Substitutions in a nanobody against an Asp23/Gls24 family protein

The target is an Asp23/Gls24 family envelope stress response protein from Actinomycetes.

Target sequence: MPAGPDPEDDVGAEPEVADVVAAAVLAVPGVHDLHAGVAGEVATYLPGRRVNGIRMREPGCSIHVVLDWGTPVLDTTDAVRAAVRPYVSGPIDVTVEDILPPGSTGSAPAAL

Starting nanobody, numbered sequentially: QLQLVESGGGLVQPGGSLRLSCEASGFISDRMSQGWYRQAPGKQRELVAFISRRDRAYYADSVKGRFTISRDNAKNTVYLQMNSLRPEDTAIYYCAALIHEGHGYTLYWGKGTPVTVSS

Structure prediction before any mutation:
């Protein structure tokens, strides 16, 4: 056991780290959504809910996203890893599941 | 219909402090997590502080030790106390709520409150 763990890092805790990871990912420009995979296989299951597109590992995590059309893929996946880095130890793997075609962006501002 | 209204932004000198407030109204979920994000001109929007449903706080490395997120559930208000402000903290600050809907999450955004840190 590490000596003197921070109370927020308590050993048996299941902090909702997946939630903060989701919040960080969804704010990255060009990220349309988190994606659970075709069969819903990429998720973190929590009591009474699930966090799609994020699988926490020991250590690290896997993050699956859908990008908006025209998004620079490598720059964006680098930005996702950087955004998540403060919250996750170990490797952060980012997979692009899909890129939406032009005119199908559902995340457009609700101007109307 | 969840609405988020930020306040408390302004002009402050380096080393100064500001406290931002984000009042939530309309449909409020007791499983709501909230965060403060910022976007400087020409930069990507970034999460700077996040408070979980269980009131656990998370911070970006650039603000740890200087910013504190807190929540008053009775007022449906989340705060960001910003101390030791630096010119690089200049940005529009957005409050957001992470809502679990169906099989996924949606971020609901406020309109933002500008913060300028300069001499």

All structures and binding effects here are computed predictions, and none should be taken as an experimental finding.

Design 1. p.Ser33Gln + p.Tyr58Phe + p.Leu98Arg in the nanobody gives a poorer predicted binder than the parent sequence, here the starting one. Beforehand, binder Ser33 in CDR1 grazes target Asp19, binder Leu98 in CDR3 rests against that same aspartate, and binder Tyr58 in CDR2 covers target Val17, Val20 and Tyr87. The variant cannot be placed reliably, so crowding around Asp19 by two longer side chains is only a guess. The parent sequence stays.

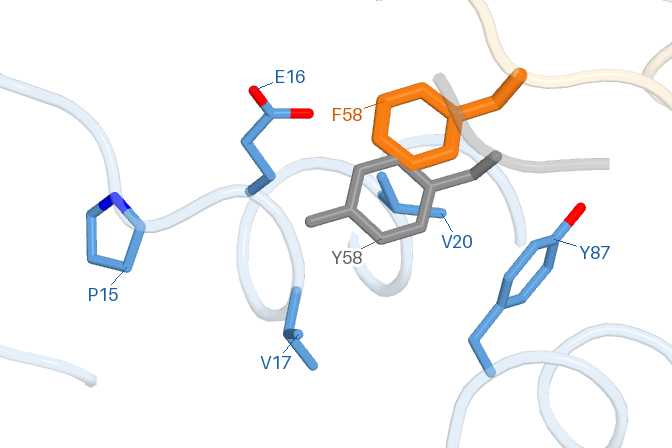
p.Tyr58Phe near target Val17, Val20 and Tyr87, with the old side chain gray, the new one orange and target residues blue. Only one of the repeated predictions is pictured each time, with dashes for its possible hydrogen bonds; the discussion ignores those that don't recur across predictions.

Design 2. The predicted binding outcome for p.Gln34Met + p.Tyr58Phe + p.Thr106Arg, against the parent sequence, is a gain. Binder Phe58 keeps the contacts with target Val17, Val20 and Tyr87 and adds Glu16. A ring without a hydroxyl plausibly suits this mostly nonpolar patch. Binder positions 34 and 106 make no lasting target contact before or after. Elsewhere, target Arg49 loses both a like-charged neighbor, binder Arg53, and its packing with binder His100. No substitution can be credited alone, and all three carry forward.

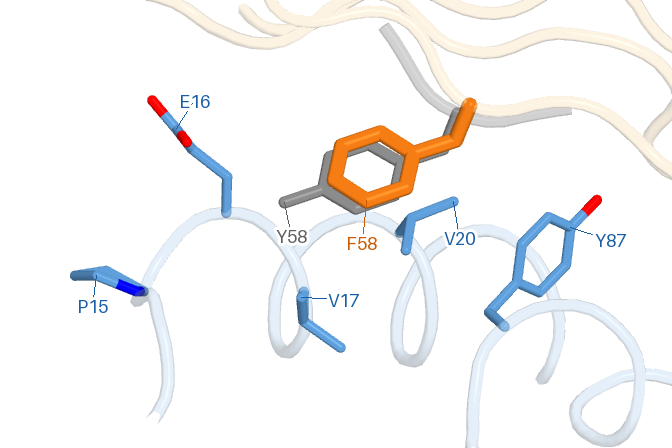
p.Tyr58Phe beside target Glu16, Val17, Val20 and Tyr87.

Design 3. p.Leu98Tyr + p.His103Val leaves the modelled hold on the target much looser than the parent sequence's. In the parent, binder Leu98 touches target Asp19, while binder His103 in CDR3 lies against target Arg49 and Arg50 and hydrogen-bonds to the Arg49 backbone. Tyrosine may be too bulky, or branched valine may distort the loop, but there is no dependable complex to check. Neither is kept.

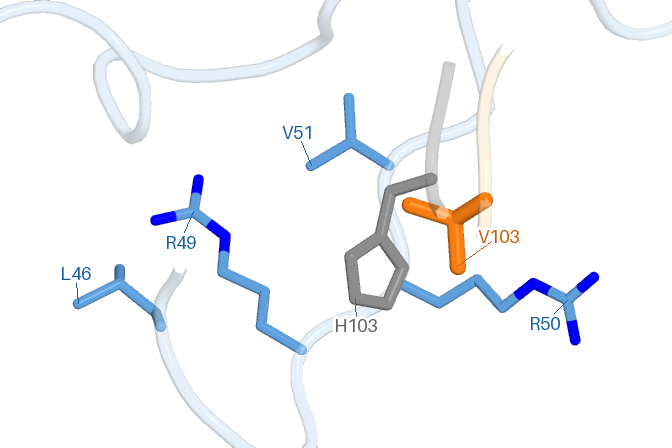
p.His103Val overlaid on the parent's pose, near target Arg49, Arg50 and Val51.

Design 4. p.Ile99Leu + p.Gly104Arg yields a binder expected to grip more firmly than the parent sequence. Binder Gly104 in CDR3 only brushes target His35, whereas Arg104 reaches target Asp33 and forms a salt bridge. That pairing is the likelier cause, since binder position 99 has no steady target contact either way, though the two are not separated. Binder Tyr105 also gains packing on target Asp19, and binder Leu47 loses a backbone hydrogen bond to target Tyr87. Both substitutions carry forward.

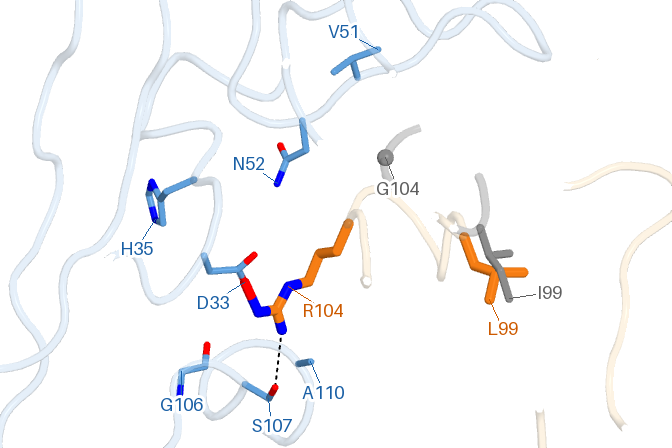
p.Ile99Leu + p.Gly104Arg with target Asp33, His35, Val51 and Asn52.

Design 5. For p.Ser33Asn, the prediction is tighter binding than the parent sequence. Where serine hardly reaches target Asp19, binder Asn33 sits against it and hydrogen-bonds to it, so the slightly longer amide seems a good match for the carboxylate. Binder Leu98 and Leu107 gain packing on target Ala23 and Ala27 respectively, and binder His103 gains a backbone hydrogen bond to target Asn52. These gains apparently outweigh a lost salt bridge between binder Arg53 and target Asp19. Asn33 carries forward.

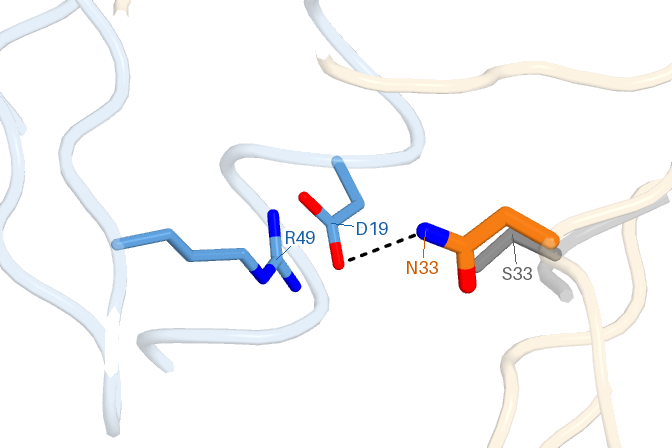
p.Ser33Asn with target Asp19 and Arg49.

Design 6. p.Phe50Tyr + p.Tyr105Glu + p.Leu107Ile makes a far poorer predicted binder than the parent sequence. Binder Phe50 in CDR2 normally covers target Asp19, Val20 and Ala23, and binder Leu107 meets target Leu26 and Ala27. Binder Tyr105 hydrogen-bonds to target Asp19 and Arg49 and also touches Ala22 and Val51. No trustworthy arrangement emerges, but glutamate could repel Asp19, and an added hydroxyl at binder position 50 may fit badly. All three are dropped.

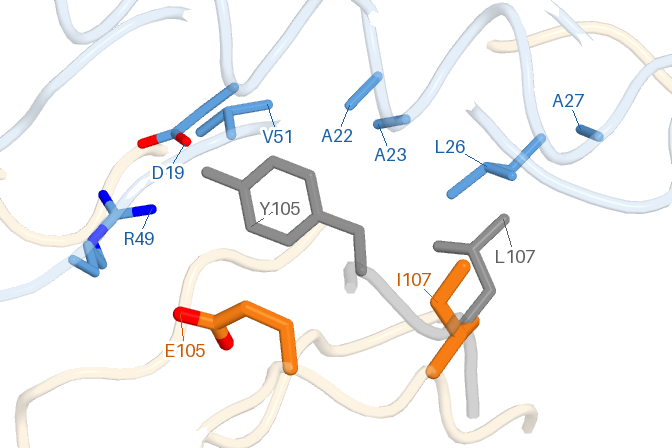
p.Tyr105Glu + p.Leu107Ile overlaid on the parent's pose, near target Asp19, Leu26, Ala27 and Arg49.

Design 7. The computed outcome for p.Phe50Met + p.Tyr59Thr + p.Tyr105Ile, relative to the parent sequence, is a large loss. The binder docks differently: its Met50 now meets target Trp69 and Ile99, and its Ile105 meets target Thr77 and Val94. Binder position 59 goes from skimming target Pro86 and Tyr87 to skimming Trp69. These new contacts probably reflect a weakened fit at the original site. The parent sequence stays.

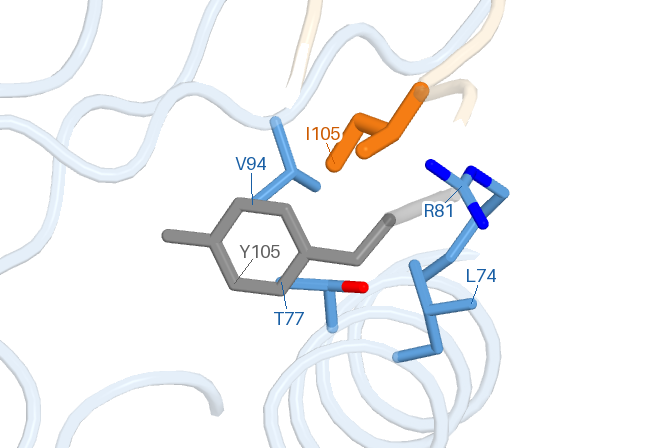
p.Tyr105Ile near target Thr77 and Val94, with the old binder overlaid on the new pose.

Design 8. p.Phe50Leu + p.Ser52Val + p.Phe58Asn leaves the predicted hold far looser than the parent sequence's. It removes two binder rings from around target Val20, plus the hydrogen bond from binder Ser52 to target Glu16. The binder again relocates, its Leu50 touching target Trp69 and Ile99, its Val52 touching target Asp98, and its Asn58 hydrogen-bonding to that aspartate and the target Ile99 backbone. This suggests that CDR2 helps anchor the original placement. Nothing is kept.

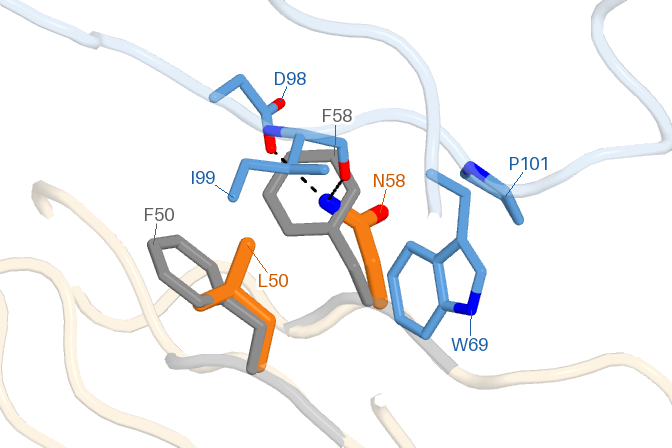
p.Phe50Leu + p.Phe58Asn near target Trp69, Asp98, Ile99 and Pro101, with the old binder overlaid on the new pose.

Design 9. p.Arg53Gln + p.Leu98Ile + p.Arg104Asn yields a binder modelled to grip much less firmly than the parent sequence. Binder Gln53 removes a like charge beside target Arg49, which ought to help. However, binder Asn104 cannot form the salt bridge to target Asp33, and binder Ile98 keeps target Ala23 but loses Asp19. Those losses may dominate, and the set is discarded.

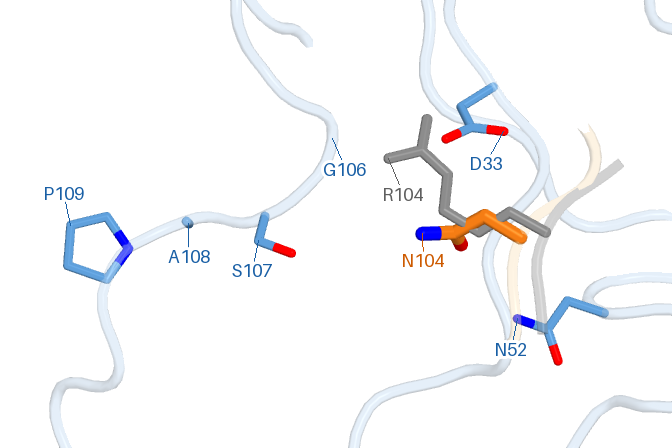
p.Arg104Asn with target Asp33, Asn52 and Ser107.

Design 10. With p.His103Tyr, predicted binding is about level with the parent sequence. Either binder residue leans on target Arg50 and makes a backbone hydrogen bond to target Asn52, so one flat ring appears to serve as well as the other. His103 stays.

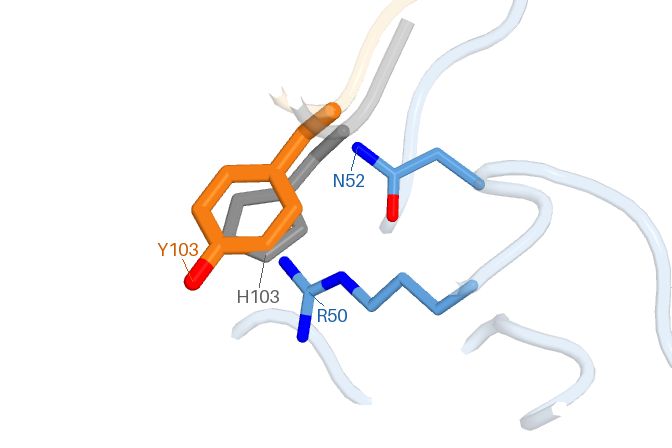
p.His103Tyr with target Arg50 and Asn52.

Design 11. p.Arg53Asp + p.His100Asp gives a much poorer predicted binder than the parent sequence. Binder Arg53 sits near target Arg49 and binder His100 rests against it, so acids look complementary on paper. Yet the variant finds no reliable placement, and the contacts do not explain why. Repulsion from target Glu16 and Asp19 is one possibility. Both substitutions are dropped.

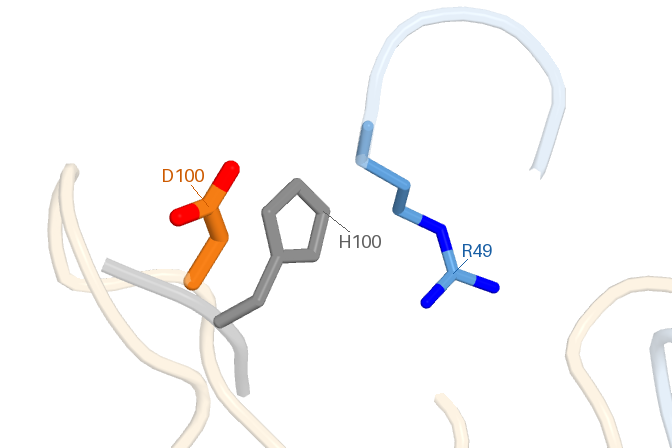
p.His100Asp overlaid on the parent's pose, beside target Arg49.

Design 12. The expected binding outcome for p.Arg54Tyr, compared with the parent sequence, is a large loss. Binder Arg54 in CDR2 only skims target Pro7, Asp10, Val11 and Glu16, and the variant has no convincing docked structure. Such light contacts do not account for the effect, although longer-range attraction to this acidic stretch might. Arg54 stays.

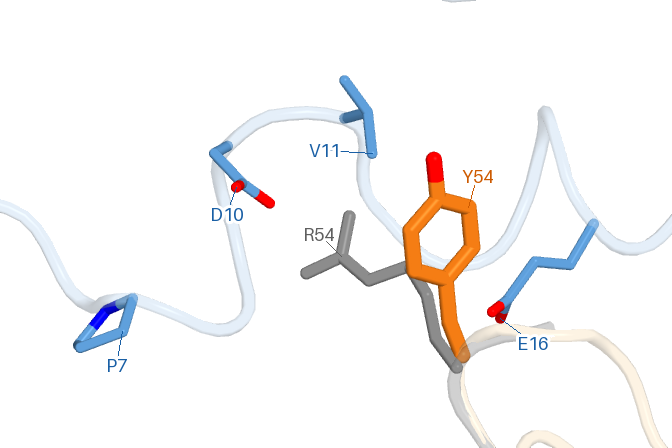
p.Arg54Tyr overlaid on the parent's pose, near target Pro7, Asp10, Val11 and Glu16.

Design 13. p.Arg104Leu + p.Tyr105Met leaves the computed hold much looser than the parent sequence's. These nonpolar binder side chains can supply neither the salt bridge to target Asp33 nor the hydrogen bonds to target Asp19 and Arg49. CDR3 may be left with too few polar contacts, though the variant's placement is too uncertain to tell. Neither is kept.

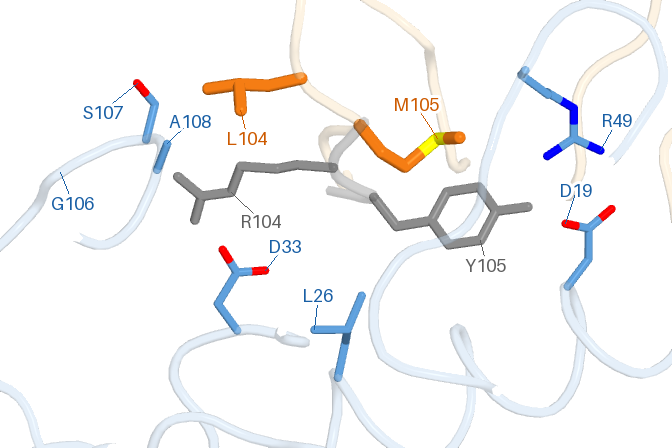
p.Arg104Leu + p.Tyr105Met overlaid on the parent's pose, near target Asp19, Asp33 and Arg49.

Design 14. p.Tyr105Gln yields a binder predicted to grip about as firmly as the parent sequence. Binder Gln105 gives up target Asp19, Ala22 and Arg49, but still touches Val51 and hydrogen-bonds to the target Arg50 backbone. Binder Arg54 also settles against target Glu16. The new contacts seem to compensate, so the ring itself looks dispensable. With no gain, Tyr105 stays.

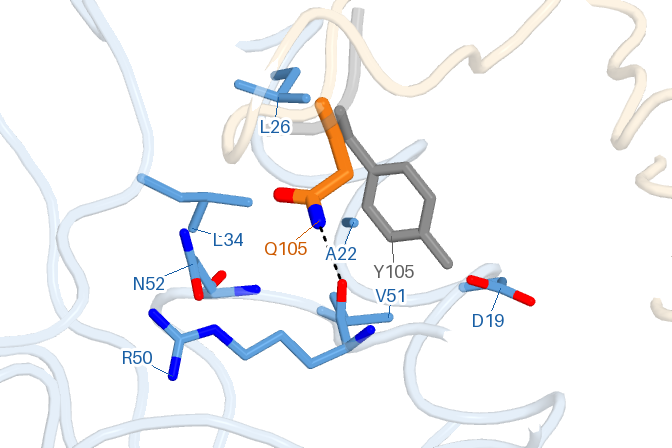
p.Tyr105Gln with target Asp19, Ala22, Arg50 and Val51.

Design 15. For p.Asn33Glu + p.Phe50Asn + p.Leu107Phe, the prediction is far looser binding than the parent sequence. No credible complex forms, so the reasons are inferred. Binder Glu33 would face target Asp19 with a like charge, binder Asn50 would cover target Val20 and Ala23 poorly, and binder Phe107 adds bulk beside target Leu26. The set is discarded.

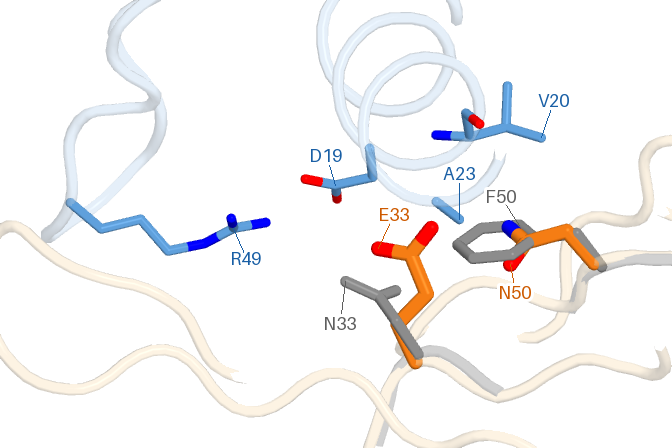
p.Asn33Glu + p.Phe50Asn overlaid on the parent's pose, near target Asp19, Val20 and Ala23.

Design 16. p.His100Asp + p.Arg104Lys + p.Leu107Phe makes a far poorer modelled binder than the parent sequence. Binder Asp100 loses the contact with target Arg49. Binder Lys104 keeps its charge but scarcely reaches target Asp33, suggesting that arginine's length and forked tip matter. Binder Phe107 keeps target Leu26 while trading Ala27 for Ala23, and binder Leu98 comes off target Asp19. Any of these could contribute, and the parent sequence stays.

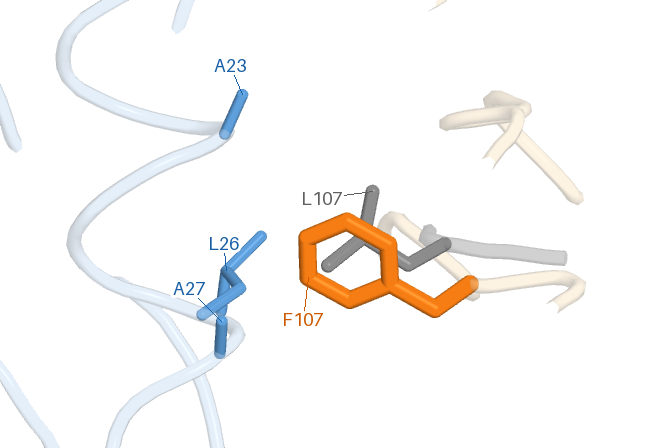
p.Leu107Phe with target Ala23, Leu26 and Ala27.

Design 17. The predicted outcome for p.Phe50Tyr + p.Arg54Asn + p.Leu98His, against the parent sequence, is a large loss. Binder Phe50 and Leu98 both lie over target Asp19 and Ala23, where added polar groups may be costly to bury. Binder Asn54 also removes a positive charge near target Asp10 and Glu16. The variant has no dependable pose to distinguish these effects, and nothing is kept.

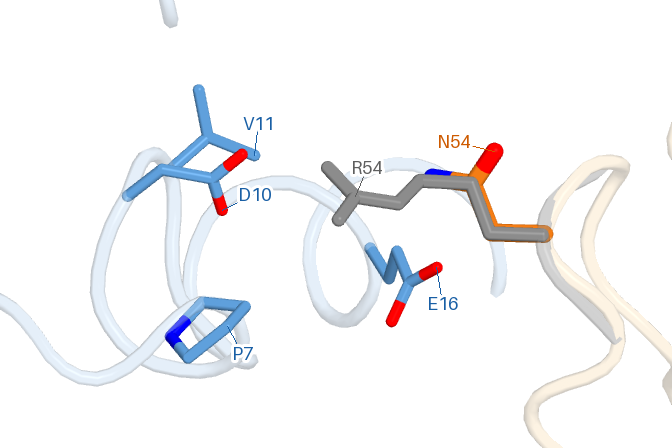
p.Arg54Asn overlaid on the parent's pose, near target Pro7, Asp10, Val11 and Glu16.

Design 18. p.Arg104Tyr + p.Tyr105Met leaves the expected hold far looser than the parent sequence's. As in design 13, the binder loses its charged partner for target Asp33 along with a polar side chain at 105, and cannot be placed with confidence. Both designs share Met105, so the missing salt bridge cannot be blamed alone. The pair is dropped.

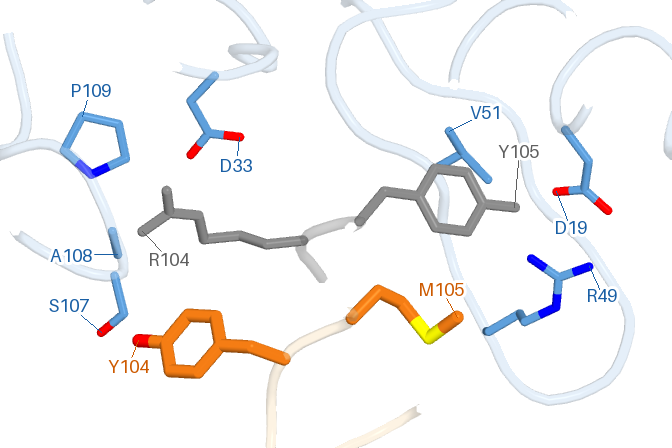
p.Arg104Tyr + p.Tyr105Met overlaid on the parent's pose, near target Asp19, Asp33 and Arg49.

Design 19. p.Phe50Ser + p.Tyr59Arg + p.Tyr105Val yields a binder computed to grip much less firmly than the parent sequence. Binder Ser50 is probably too small to cover target Val20 and Ala23, binder Val105 has no side-chain hydrogen bond to offer, and binder Arg59 replaces a ring that only grazes target Pro86 and Tyr87. Without a reliable complex, the cause remains uncertain. The parent sequence stays.

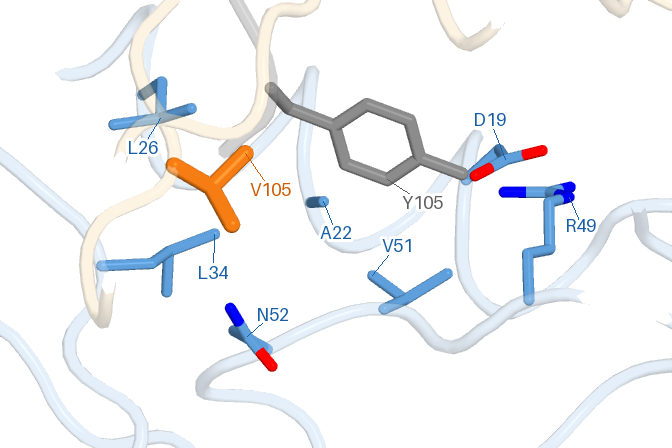
p.Tyr105Val with target Asp19, Ala22, Arg49 and Val51.

The best overall is design 5, which carries p.Ser33Asn + p.Gln34Met + p.Tyr58Phe + p.Ile99Leu + p.Gly104Arg + p.Thr106Arg. It is predicted to bind far better than the start, with moderate confidence in the modelled interface.

Final sequence: QLQLVESGGGLVQPGGSLRLSCEASGFISDRMNMGWYRQAPGKQRELVAFISRRDRAFYADSVKGRFTISRDNAKNTVYLQMNSLRPEDTAIYYCAALLHEGHRYRLYWGKGTPVTVSS

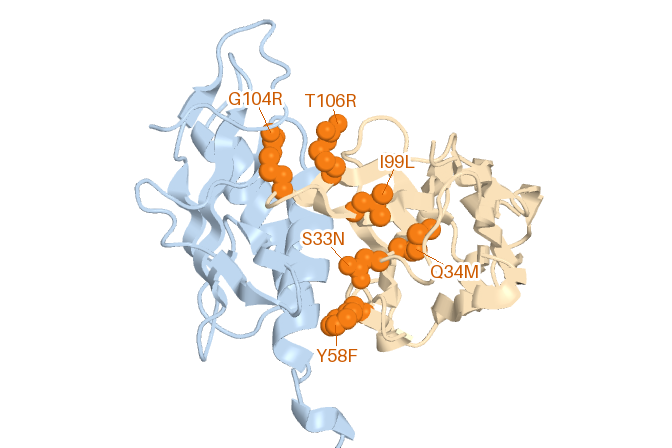
The final complex, with the target pale blue, the binder pale orange and side chains that differ from the start as orange spheres.

The predictions favor a binder that covers the target helix from Glu16 to Ala27 with hydrophobic and aromatic side chains. Binder Phe50, Phe58, Leu98 and Leu107 do this alongside framework Tyr37, Leu47 and Trp109. They also favor partners for the target's acids: a neutral hydrogen-bond donor, binder Asn33, for target Asp19; binder Arg104 for target Asp33; and binder Ser52 and Arg56 for target Glu16. Only the Asn33 gain is shown in isolation. Binder position 103 accepts histidine or tyrosine, and 105 accepts tyrosine or glutamine.

On the binder, the predictions argue against swapping Arg54 for tyrosine, despite its light contacts. They also disfavor replacing Phe50, Leu98 or Arg104, adding acids at 33, 53, 100 or 105, and making 105 purely nonpolar, though these warnings all rest on combined substitutions.